# Recognizing a Helix-and-Loop Face: A Nanobody Case Study

The surface covered here is a mixed patch of helix and loop on a bacterial isochorismatase-like domain-containing protein. Much of it is greasy, rich in methionine, isoleucine and leucine, but an acidic side chain and an arginine lie nearby, and a tryptophan stands at another part of the patch. The binder is a nanobody, a single antibody domain that reaches its target mainly through three loops, CDR1, CDR2 and CDR3. Structures and outcomes alike are computed, so experiments might tell a different story.

Target sequence: MGELQLDMNKTAVMAMDFQKAIVTGVSMAQERGVVRKAKVVLDAARKAGLPVVHVVLQFREGHPEVSPRNQMFSILKQMGMFVAGRDEAKIDESLGPLKGDIIVTRPRVSAFYNSDLSSILNARGVDTVVLMGISTNWVVEGTARHAADADYRVIVLEDCCAGITQEAHDASVANILSQIAEVSTSEVFLAALC

Starting nanobody: DVQLQESGGGLVQAGGSLRLSCAASGSYIHIDGMGWWRQAPGKEREFVARISRAGREYLADSVKGRFTISIDSAENTLALQMNRLKPEDTAVYYCFAFQYLLYWGQGTQVTVSS

This is the structural model for those sequences.
């Protein structure tokens, strides 16, 4: 019987990497219907007055943010991926952004690393983050680790997340997220808003 | 797991053409995150090409105008058409899939003789 208690004045909802290329490129996301579940969560969060933050992976033309020393991100630069303004980098239209939503650009795995996320959360007195996104084992886990290190209360809506594979998702939840976060569901979160 | 299988490599005279194919099997991956890389002896791997779902090609400067990349949606394969080959194009060509995990094929040798 997991009941989730939220401080509505200190909680933000983060939808991470629900971008067109990522949504279509991760079969688990399609199979689980994570975009549809995320839409229900975001609509309820907006109605309840919670800040909604969209986190996106994107780069300026020519990827000036990317070091050749970074193994993973240098691959994206060489492949010319996720340039801002291109269709592949855009948020799934069913999720927004809507008026009042906040967009944070992340140049690395964590939504906090070299972004304005901390400033936005601090300005709003946020100490609790509700995470959902693609993929579980990358942006979600990386952001959860950073948030936990920064003394945020971290809640992960597991049914609104998808890993690169089912195995990667399960391993991230079982081995990392369960240790540093409250792993919950969209249904439990929605009940907490009532 | 994802498995990637390249085919179509071989020996060709300078100025000739080859067509490489890459088939993906195993766990479901969309082709938008797939491409081609190559590695010449004693060199680092370098990006060659990828194609978006919308059909936009992304090619390395060294191959622009000579190579094209396409999707065969009926066979769920990527193809690399290599024209006007130069000895500098000699390398092992790897199909690559990216979703934060790195998946590589075994590679296919392309040798361009002068």
């Amino acid at each position: 019987m997991g009941e989730l208690q939220l401080d509505m004045n200190k909680t933000a909802v983060m939808a991470m990497d629900f971008q067109k290329a990522i949504v279509t490129g991760v079969s688990m996301a399609q199979e689980r219907g994570v975009v549809r579940k995320a839409k229900v969560v975001l609509d309820a969060a907006r109605k309840a007055g919670l800040p909604v933050v969209h986190v996106v992976l994107q780069f300026r033309e020519g990827h000036p943010e990317v070091s050749p020393r970074n193994q993973m991100f240098s691959i994206l630069k060489q492949m010319g991926m996720f340039v801002a303004g291109r269709d592949e980098a855009k948020i799934d239209e069913s999720l927004g952004p809507l008026k009042g939503d906040i967009i944070v650009t992340r140049p690395r795995v964590s939504a906090f690393y070299n972004s304005d996320l901390s400033s936005i959360l601090n300005a709003r007195g946020v100490d609790t983050v509700v995470l959902m996104g693609i993929s579980t084992n990358w942006v979600v886990e990386g952001t959860a680790r950073h948030a936990a290190d920064a003394d945020y209360r971290v809640i992960v809506l597991e049914d609104c997340c998808a890993g690169i594979t089912q195995e990667a998702h399960d391993a991230s939840v079982a081995n990392i997220l369960s240790q540093i976060a409250e792993v919950s569901t969209s249904e439990v979160f929605l009940a907490a808003l009532c | 797991d994802v498995q990637l299988q390249e085919s179509g490599g071989g020996l060709v005279q300078a100025g000739g053409s080859l067509r490489l194919s890459c088939a993906a099997s195993g766990s479901y991956i969309h082709i938008d995150g797939m491409g081609w890389w190559r590695q010449a002896p004693g060199k680092e791997r370098e990006f060659v090409a990828r194609i978006s779902r919308a059909g936009r090609e992304y090619l390395a400067d060294s191959v622009k105008g000579r190579f094209t990349i396409s999707i065969d949606s009926a066979e769920n394969t990527l193809a690399l058409q290599m024209n006007r080959l130069k000895p500098e194009d000699t390398a092992v060509y790897y199909c690559f899939a990216f979703q934060y995990l790195l998946y590589w094929g075994q590679g296919t040798q392309v040798t361009v003789s002068s």

Residues are numbered sequentially along each chain, not by an antibody scheme. In the starting model, CDR1 residues Tyr28 and His30 met the target's Thr24, Gly25 and Ser27. In CDR2, Arg50 formed a salt bridge with the target's Glu88 and hydrogen bonds to the backbone of Met79 and Gly80. Framework residues Trp37 and Phe47, with Phe96, Phe98 and Leu102 of CDR3, covered the greasy helix around Ile75, Leu76 and Met79. Elsewhere in CDR3, Tyr100 lay against Trp138 and Ile164. This design was the first baseline.

## 1. p.Ile31Phe, p.Ala54Leu and p.Gln99Asn

This candidate changed one residue in each CDR, and it is expected to reduce affinity relative to the baseline, which stayed in place. Ile31 and Ala54 had no steady target contact. Gln99 did: its side chain bonded to the backbone of Gly25 and touched Ile164. Asn keeps the amide group on a shorter side chain. The model could not settle on a reliable placement for the variant, so the contacts do not explain the result.

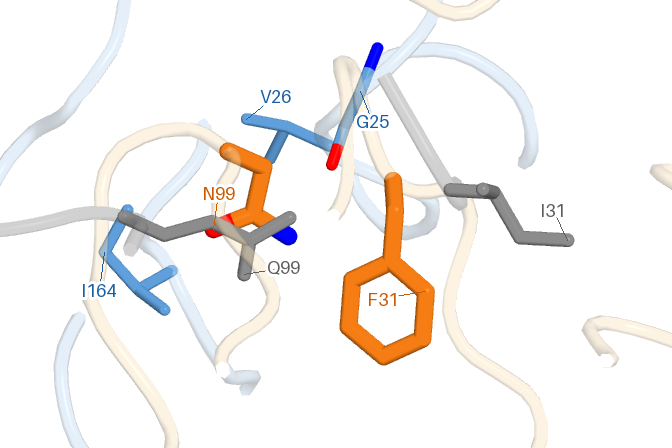
Close-up of p.Ile31Phe and p.Gln99Asn near target Gly25, Val26 and Ile164, laid onto the earlier pose, with the old side chains gray, the new ones orange and the target's residues blue. These views use one predicted model apiece and draw its polar contacts as dashes; the description keeps to bonds found in a majority of the models.

## 2. p.Arg50Lys, p.Phe98Trp and p.Gln99Phe

With one edit in CDR2 and two in CDR3, this candidate was disfavored by the calculation, and the baseline was kept. Arg50 had held Glu88 and the Met79–Gly80 backbone, Phe98 had covered Leu76, and Gln99 had bonded to Gly25. No dependable new pose emerged. Lys preserves the positive charge at position 50, so loss of charge there cannot be the cause; the larger Trp98 may have fitted poorly against the helix.

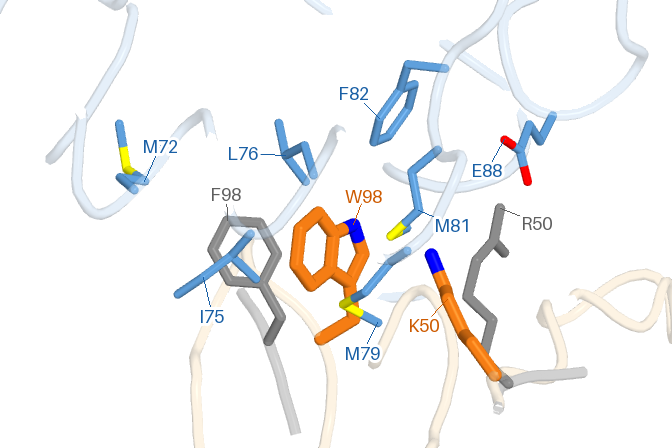
Close-up of p.Arg50Lys and p.Phe98Trp, laid onto the earlier pose, near target Leu76, Met79, Met81 and Glu88.

## 3. p.Tyr28Phe, p.Gly33Trp and p.Leu102Ser

The modelled interaction got weaker when these two CDR1 edits and one CDR3 edit were made together, and none was carried forward. Tyr28 had rested on the target's Ser27 and Leu102 on Ile75, while Gly33 had no steady contact. The variant's position was too uncertain to read new contacts. Trp is far bulkier than Gly, and crowding at position 33 is a plausible contributor.

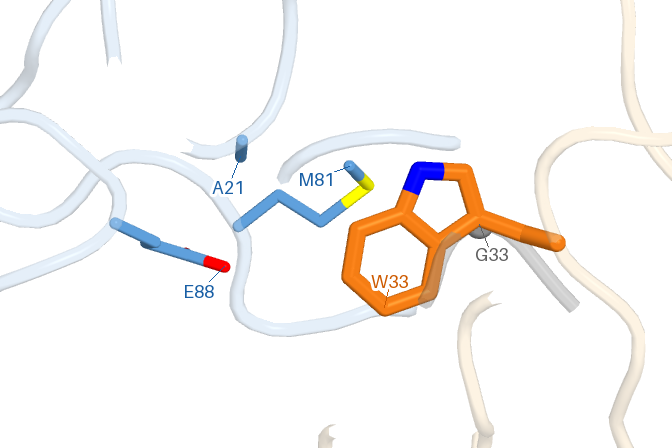
Close-up of p.Gly33Trp near target Ala21, Met81 and Glu88.

## 4. p.Asp32Gln, p.Arg53Phe and p.Tyr58Trp

This candidate, edited once in CDR1 and twice in CDR2, is expected to reduce affinity, so the baseline did not change. All three original residues were peripheral: Asp32 lightly touched Met81, Arg53 grazed Thr24, and Tyr58 made slight contact with Met79 and Arg86. The replacements had no trustworthy placement, and such weak starting contacts do not account for the drop.

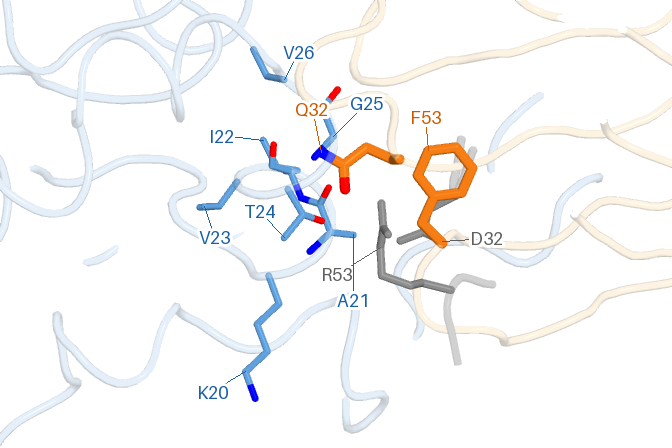
Close-up of p.Asp32Gln and p.Arg53Phe, laid onto the earlier pose, near target Lys20, Ala21, Thr24 and Gly25.

## 5. p.Arg53Ser, p.Phe96Ile and p.Tyr103Ile

The calculation disfavored this combination of one CDR2 edit and two CDR3 edits, and the baseline carried on unchanged. Phe96 had been the main contact of the three, lying against Ile75 and Met79. Arg53 only brushed Thr24, and Tyr103 made marginal contact with Ile164 and Thr165. The new pose was unresolved. Ile is greasy but smaller than Phe and lacks its aromatic ring, so it may have covered the helix less fully.

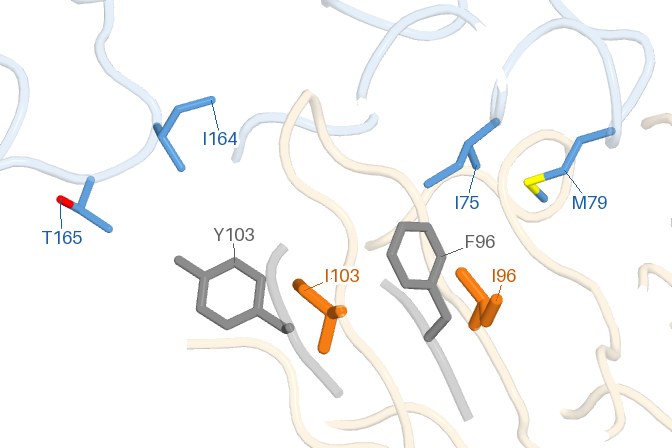
Close-up of p.Phe96Ile and p.Tyr103Ile near target Ile75, Met79, Ile164 and Thr165.

## 6. p.Tyr28Phe, p.His30Asp and p.Gln99Asn

Here two CDR1 residues and one CDR3 residue changed, and the modelled interaction became weaker; the baseline remained. Tyr28 had touched the target's Ser27, His30 had sat on Thr24 and Gly25, and Gln99 had bonded to Gly25's backbone. No firm placement replaced these contacts. Asp30 brings a negative charge to a spot where His30 had no positively charged partner, which may have been unhelpful.

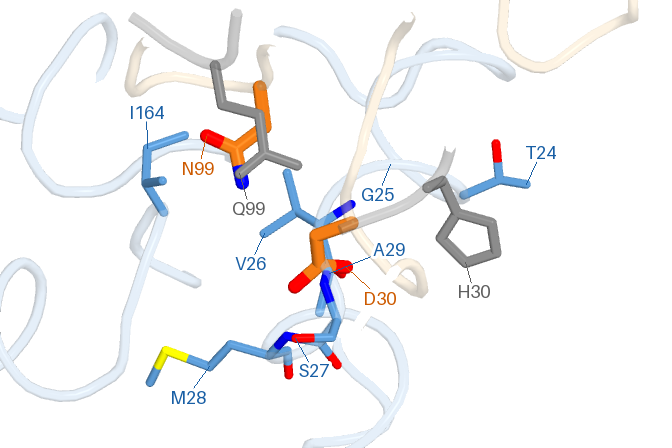
Close-up of p.His30Asp and p.Gln99Asn, laid onto the earlier pose, near target Thr24, Gly25, Ser27 and Ile164.

## 7. p.Arg50Leu, p.Tyr100Asn and p.Leu102Pro

A lower affinity is expected for this candidate, with its one CDR2 and two CDR3 edits, and the baseline was retained. Arg50 had supplied the salt bridge to Glu88, Tyr100 had lain against Trp138 and Ile164, and Leu102 had met Ile75. The variant could not be placed with confidence. Leu has no charge to offer Glu88, which probably removed a useful attraction, although the other edits may also have contributed.

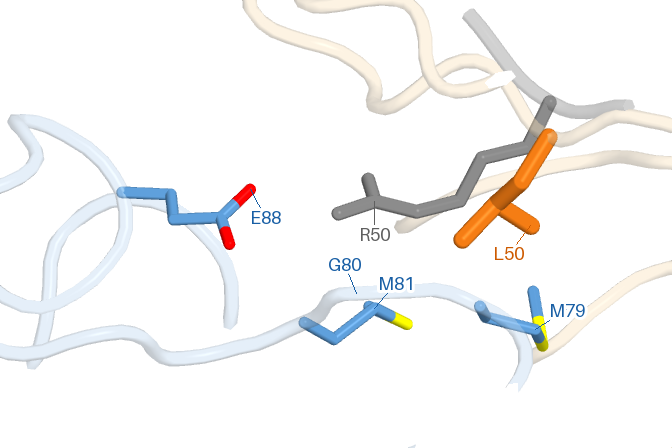
Close-up of p.Arg50Leu, laid onto the earlier pose, near target Met79, Gly80, Met81 and Glu88.

## 8. p.Arg50Tyr, p.Tyr100His and p.Leu101Trp

Relative to the baseline, which kept its place, this candidate was disfavored by the calculation. The edits fell in CDR2 at position 50 and in CDR3 at positions 100 and 101. Tyr100 had engaged Trp138 and Ile164, and Leu101 had also touched Ile164. The new arrangement stayed ambiguous. Like Leu, Tyr at position 50 is uncharged and cannot form a salt bridge with Glu88, a likely but unisolated cost.

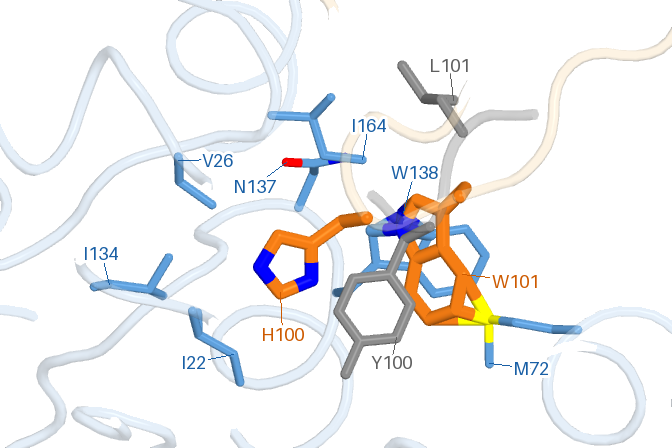
Close-up of p.Tyr100His and p.Leu101Trp near target Ile134, Trp138 and Ile164.

## 9. p.Tyr58Arg, p.Gln99Glu and p.Leu101Met

One CDR2 edit and two CDR3 edits made a candidate whose modelled interaction was weaker, and all three were set aside. Tyr58 had made slight contact with Met79 and Arg86, Gln99 had bonded to Gly25, and Leu101 had rested on Ile164. The model offered no clear replacement pose. Arg58 would place a positive charge near the target's own Arg86, so repulsion is one possible factor.

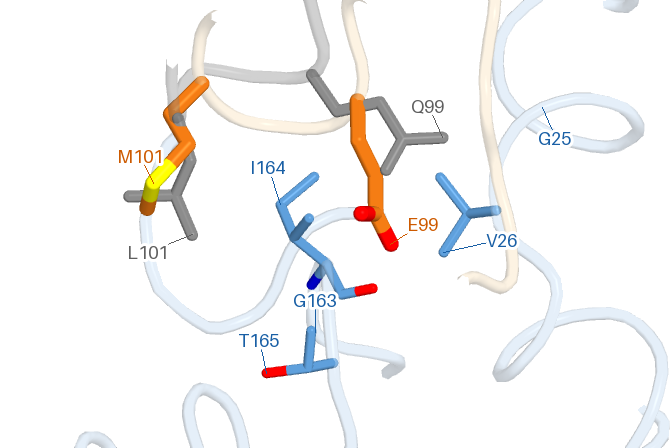
Close-up of p.Gln99Glu and p.Leu101Met, laid onto the earlier pose, near target Gly25, Val26 and Ile164.

## 10. p.Ser27Arg, p.Asp32Glu and p.Arg50Lys

This candidate, with two edits in CDR1 and one in CDR2, is expected to reduce affinity, and the baseline stood. The binder's Ser27 had no steady contact and Asp32 only a light one with Met81, whereas Arg50 was a central anchor. Both Glu32 and Lys50 preserve the charge of the residue they replace, so the result cannot be put down to lost charge. With the pose unsettled, the cause stays open.

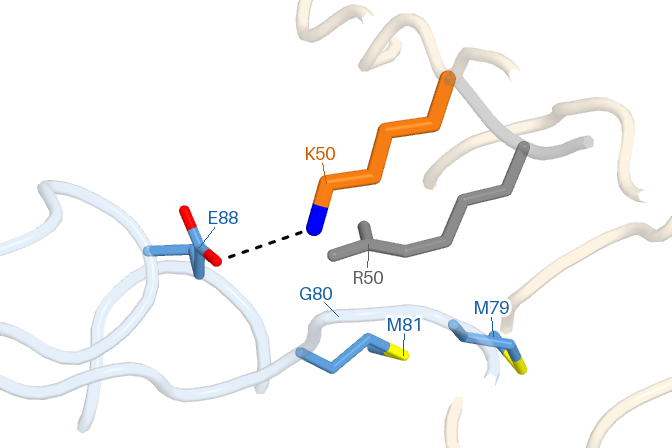
Close-up of p.Arg50Lys near target Met79, Gly80, Met81 and Glu88.

## 11. p.Ser27Asp, p.Tyr28Arg and p.Gln99Tyr

The calculation disfavored this set of two CDR1 edits and one CDR3 edit, leaving the baseline as before. The binder's Tyr28 had rested on the target's Ser27, and Gln99 had held the Gly25 backbone while touching Ile164. The binder's own Ser27 made no steady contact. Two new charges and a bulkier residue 99 arrived together, without a reliable pose, so the contacts cannot show which mattered.

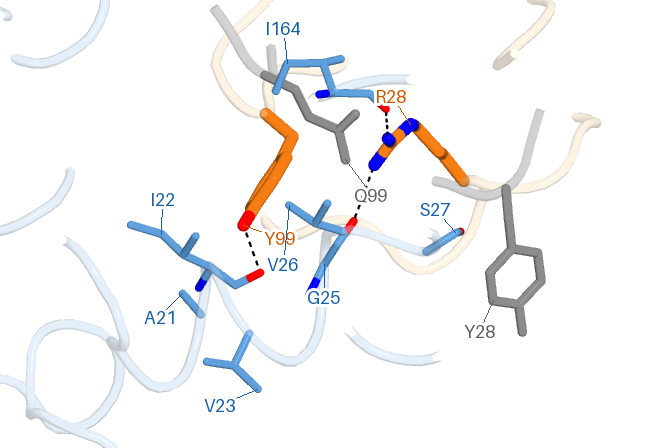
Close-up of p.Tyr28Arg and p.Gln99Tyr near target Ala21, Gly25, Ser27 and Ile164.

## 12. p.Tyr28Trp, p.Gln99Lys and p.Tyr103Asp

With one CDR1 edit and two CDR3 edits, the modelled interaction weakened, and the baseline was not replaced. Tyr28 had met the target's Ser27, Gln99 had bonded to Gly25, and Tyr103 had lightly touched Ile164 and Thr165. No new position could be assigned with assurance. Asp is small and charged, and so probably a poor match for greasy Ile164, though its share of the result is unknown.

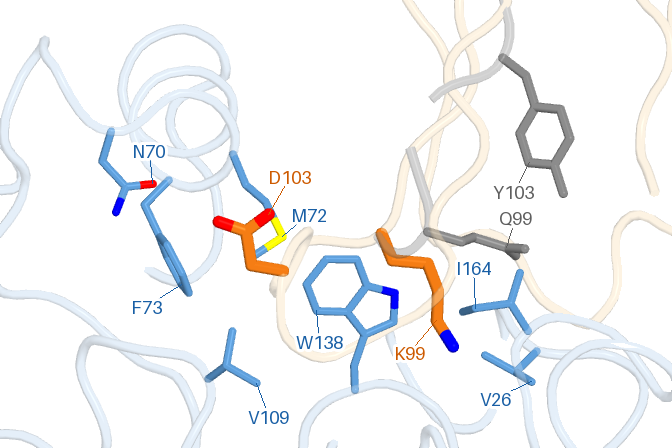
Close-up of p.Gln99Lys and p.Tyr103Asp, laid onto the earlier pose, near target Val26, Trp138 and Ile164.

## 13. p.Asp32Ile, p.Arg53Ser and p.Ala54Leu

This candidate, with one CDR1 edit and two neighboring CDR2 edits, is expected to enhance affinity by a large margin, and all three edits entered the new baseline. Ile32 now lay against Gly25 and Val26. The Ser53 side chain bonded to the backbone of Ala21 and touched Thr24, and Leu54, where Ala had made no steady contact, reached Lys20, Ala21, Thr24, Asp87 and Glu88.

The whole pose shifted. His30 gained Ser27 and Gln30, and Arg56 formed a salt bridge with Asp87, while Tyr28 lost Ser27, Trp37 lost Ile75, and Arg50 lost its packing against Met79 but kept its polar contacts. Larger greasy side chains at positions 32 and 54 probably suit this surface, but no variant separates the three edits.

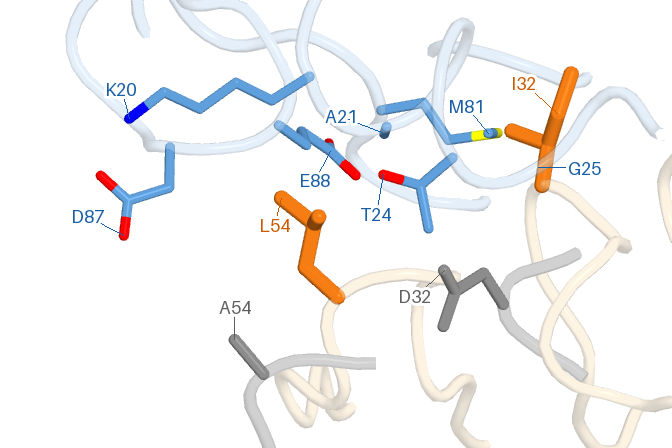
Close-up of p.Asp32Ile and p.Ala54Leu, with the old binder laid onto the new pose, near target Ala21, Thr24, Gly25, Asp87 and Glu88.

## 14. p.Arg50Glu, p.Ser53Ala and p.Phe98Leu

Measured against the new baseline, which was kept, this candidate was strongly disfavored by the calculation. In CDR2, Arg50 had paired with Glu88 and Ser53 had bonded to Ala21's backbone; in CDR3, Phe98 had covered Leu76, Met79 and Met81. The confident pose was lost. Glu50 would set a negative charge against Glu88, and that repulsion is a likely part of the large drop, though Ala53 and Leu98 came with it.

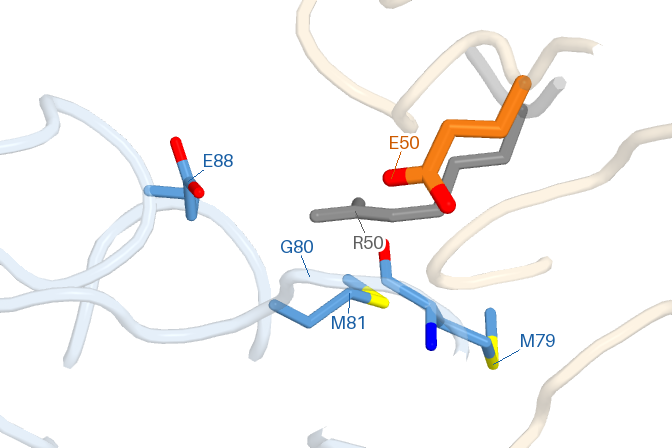
Close-up of p.Arg50Glu near target Met79, Gly80, Met81 and Glu88.

## 15. p.Arg56Lys, p.Phe96Trp and p.Leu102Arg

The modelled interaction got weaker with this CDR2 edit and two CDR3 edits, so the baseline held. Trp96 kept Met79 and added Ile75, and Arg102 kept Ile75 and added Gln71. Lys56, however, lost the salt bridge to Asp87 and had no steady contact. Other residues shifted too: Ile32 gained Phe82 and Arg50 gained Met79, while His30 lost Gln30, Phe47 lost Gln78, and Tyr58 lost Glu88. The missing salt bridge may have outweighed the added contacts.

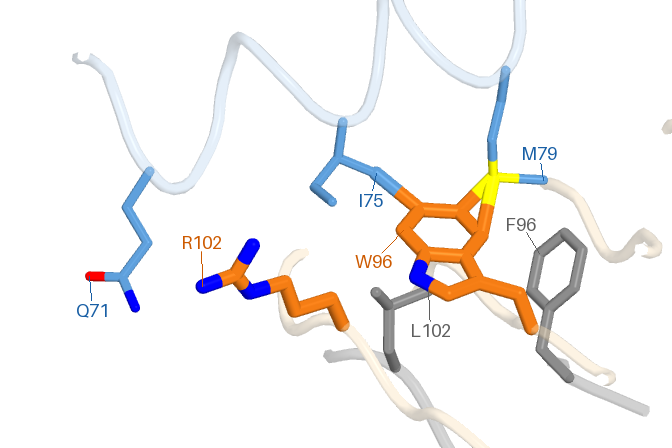
Close-up of p.Phe96Trp and p.Leu102Arg near target Gln71, Ile75 and Met79.

## 16. p.Ile31Gln, p.Ile32Leu and p.Arg50Ile

A large reduction in affinity is expected for this candidate, which joined two CDR1 edits to one in CDR2; the baseline stayed put. Gln31 kept only the light touch on Gly25 that Ile31 had made. Leu32 exchanged Gly25 and Val26 for Ile22. Ile50 met Met79 but gave up the salt bridge to Glu88 and the backbone hydrogen bonds. Contacts from His30 to Gln30, Tyr58 to Glu88 and Phe98 to Met81 also disappeared. Losing the charge at position 50 is the likeliest cost, though it was not tested alone.

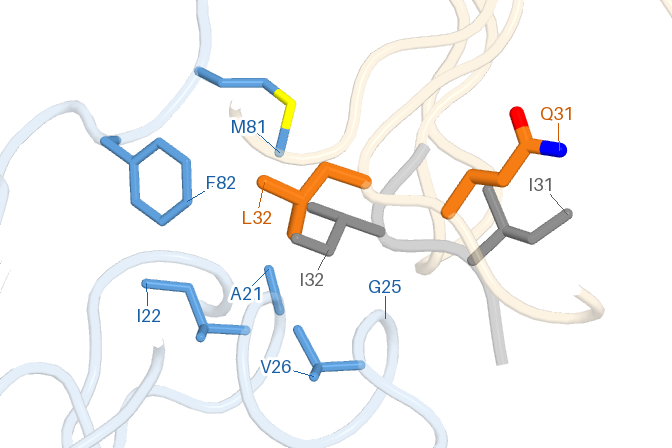
Close-up of p.Ile31Gln and p.Ile32Leu near target Ile22, Gly25, Val26 and Met81.

## 17. p.Ile31Phe, p.Gln99Asn and p.Leu102Met

This candidate, with one CDR1 edit and two CDR3 edits, was favored by the calculation, a plain gain, and all three edits joined the baseline. Residue 31 now formed a backbone-to-backbone hydrogen bond with Gly25, and Ile32 added Ile22 to its contacts. In exchange, Asn99 lost the bond to Gly25 and only skimmed Ile164, Met102 touched Ile75 and Met79 lightly, and His30 lost Gln30. The CDR1 gains may have outweighed the thinner CDR3 contacts, but the edits were not separated.

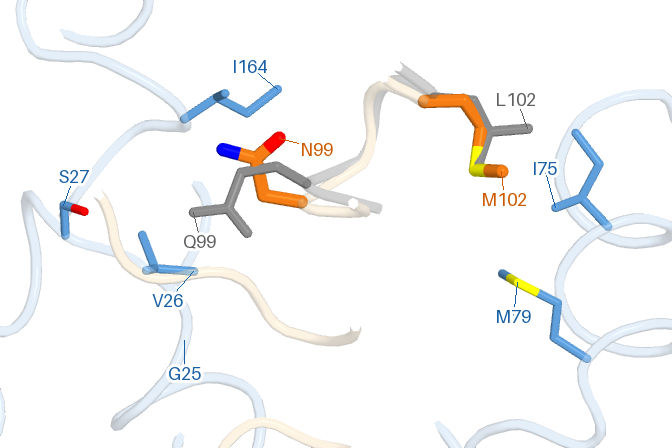
Close-up of p.Gln99Asn and p.Leu102Met near target Gly25, Ile75, Met79 and Ile164.

## 18. p.His30Asp, p.Gly33Asp and p.Ser52Asp

Three acidic residues, two in CDR1 and one in CDR2, are together expected to reduce affinity, and the baseline was left unaltered. Asp30 kept Ser27, now through a side-chain hydrogen bond, but lost Gly25. Asp33 reached Met81, yet both it and Asp52 sat close to the like-charged Glu88. Phe31 lost its backbone bond to Gly25, and Leu54 and Tyr58 lost Glu88. Repulsion from Glu88 probably contributed.

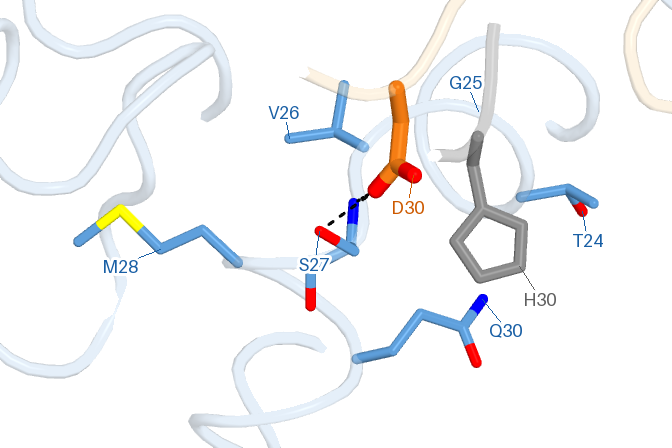
Close-up of p.His30Asp near target Thr24, Gly25, Ser27 and Gln30.

## The best design

The strongest prediction belongs to the baseline set by candidate 17, which carries p.Ile31Phe, p.Asp32Ile, p.Arg53Ser, p.Ala54Leu, p.Gln99Asn and p.Leu102Met. It is favored over the starting design by a large margin, and its modelled pose is confident.

Final nanobody: DVQLQESGGGLVQAGGSLRLSCAASGSYIHFIGMGWWRQAPGKEREFVARISSLGREYLADSVKGRFTISIDSAENTLALQMNRLKPEDTAVYYCFAFNYLMYWGQGTQVTVSS

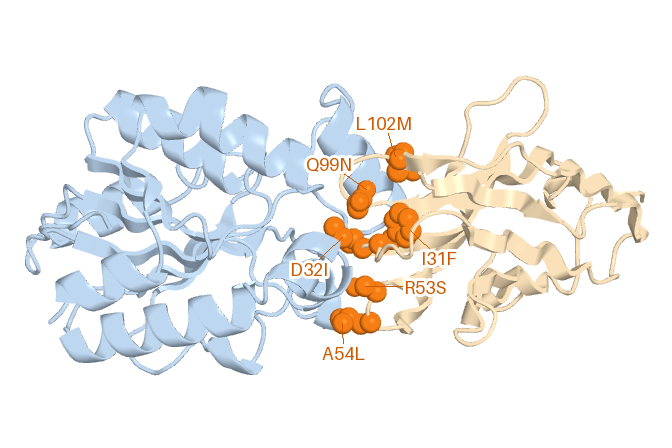
The whole final complex, with the target pale blue, the binder pale orange and the side chains that differ from the start shown as orange spheres.

## What this target wants from a binder

The predictions favor a positive charge facing the acidic pair Asp87 and Glu88. Arg50 is the clearest anchor: Lys, Leu, Tyr, Glu and Ile all appeared there in weaker candidates, always beside other edits. The Lys results suggest that charge alone may not be enough. Arg56 pairs with Asp87, and its one replacement, Lys, lost that contact.

Around Lys20 to Val26, the favored pattern is Ile32, a small polar Ser53 and a greasy Leu54. These arrived together and may depend on one another, since Ser53 and Leu54 had each appeared in weaker candidates in other company. Phe31 and Asn99 show the same dependence on context: together they were part of a weaker candidate on the original background and of a stronger one later. Asn99 is therefore best read as tolerated, not as an anchor.

The greasy helix around Leu76 and Met79 favors large aromatic side chains, supplied by Phe96 and Phe98 with support from framework Trp37 and Phe47. Ile or Trp at position 96, and Trp or Leu at position 98, came only in weaker candidates. Tyr100 covers Ser135, Trp138 and Ile164, and neither Asn nor His in its place was part of a gain.

What the predictions advise against most clearly is added negative charge near Glu88, as at positions 33, 50 and 52. Asp30 also appeared only in weaker candidates, even when it bonded to Ser27. Because every candidate combined three edits, these are preferences to test one at a time, not settled rules.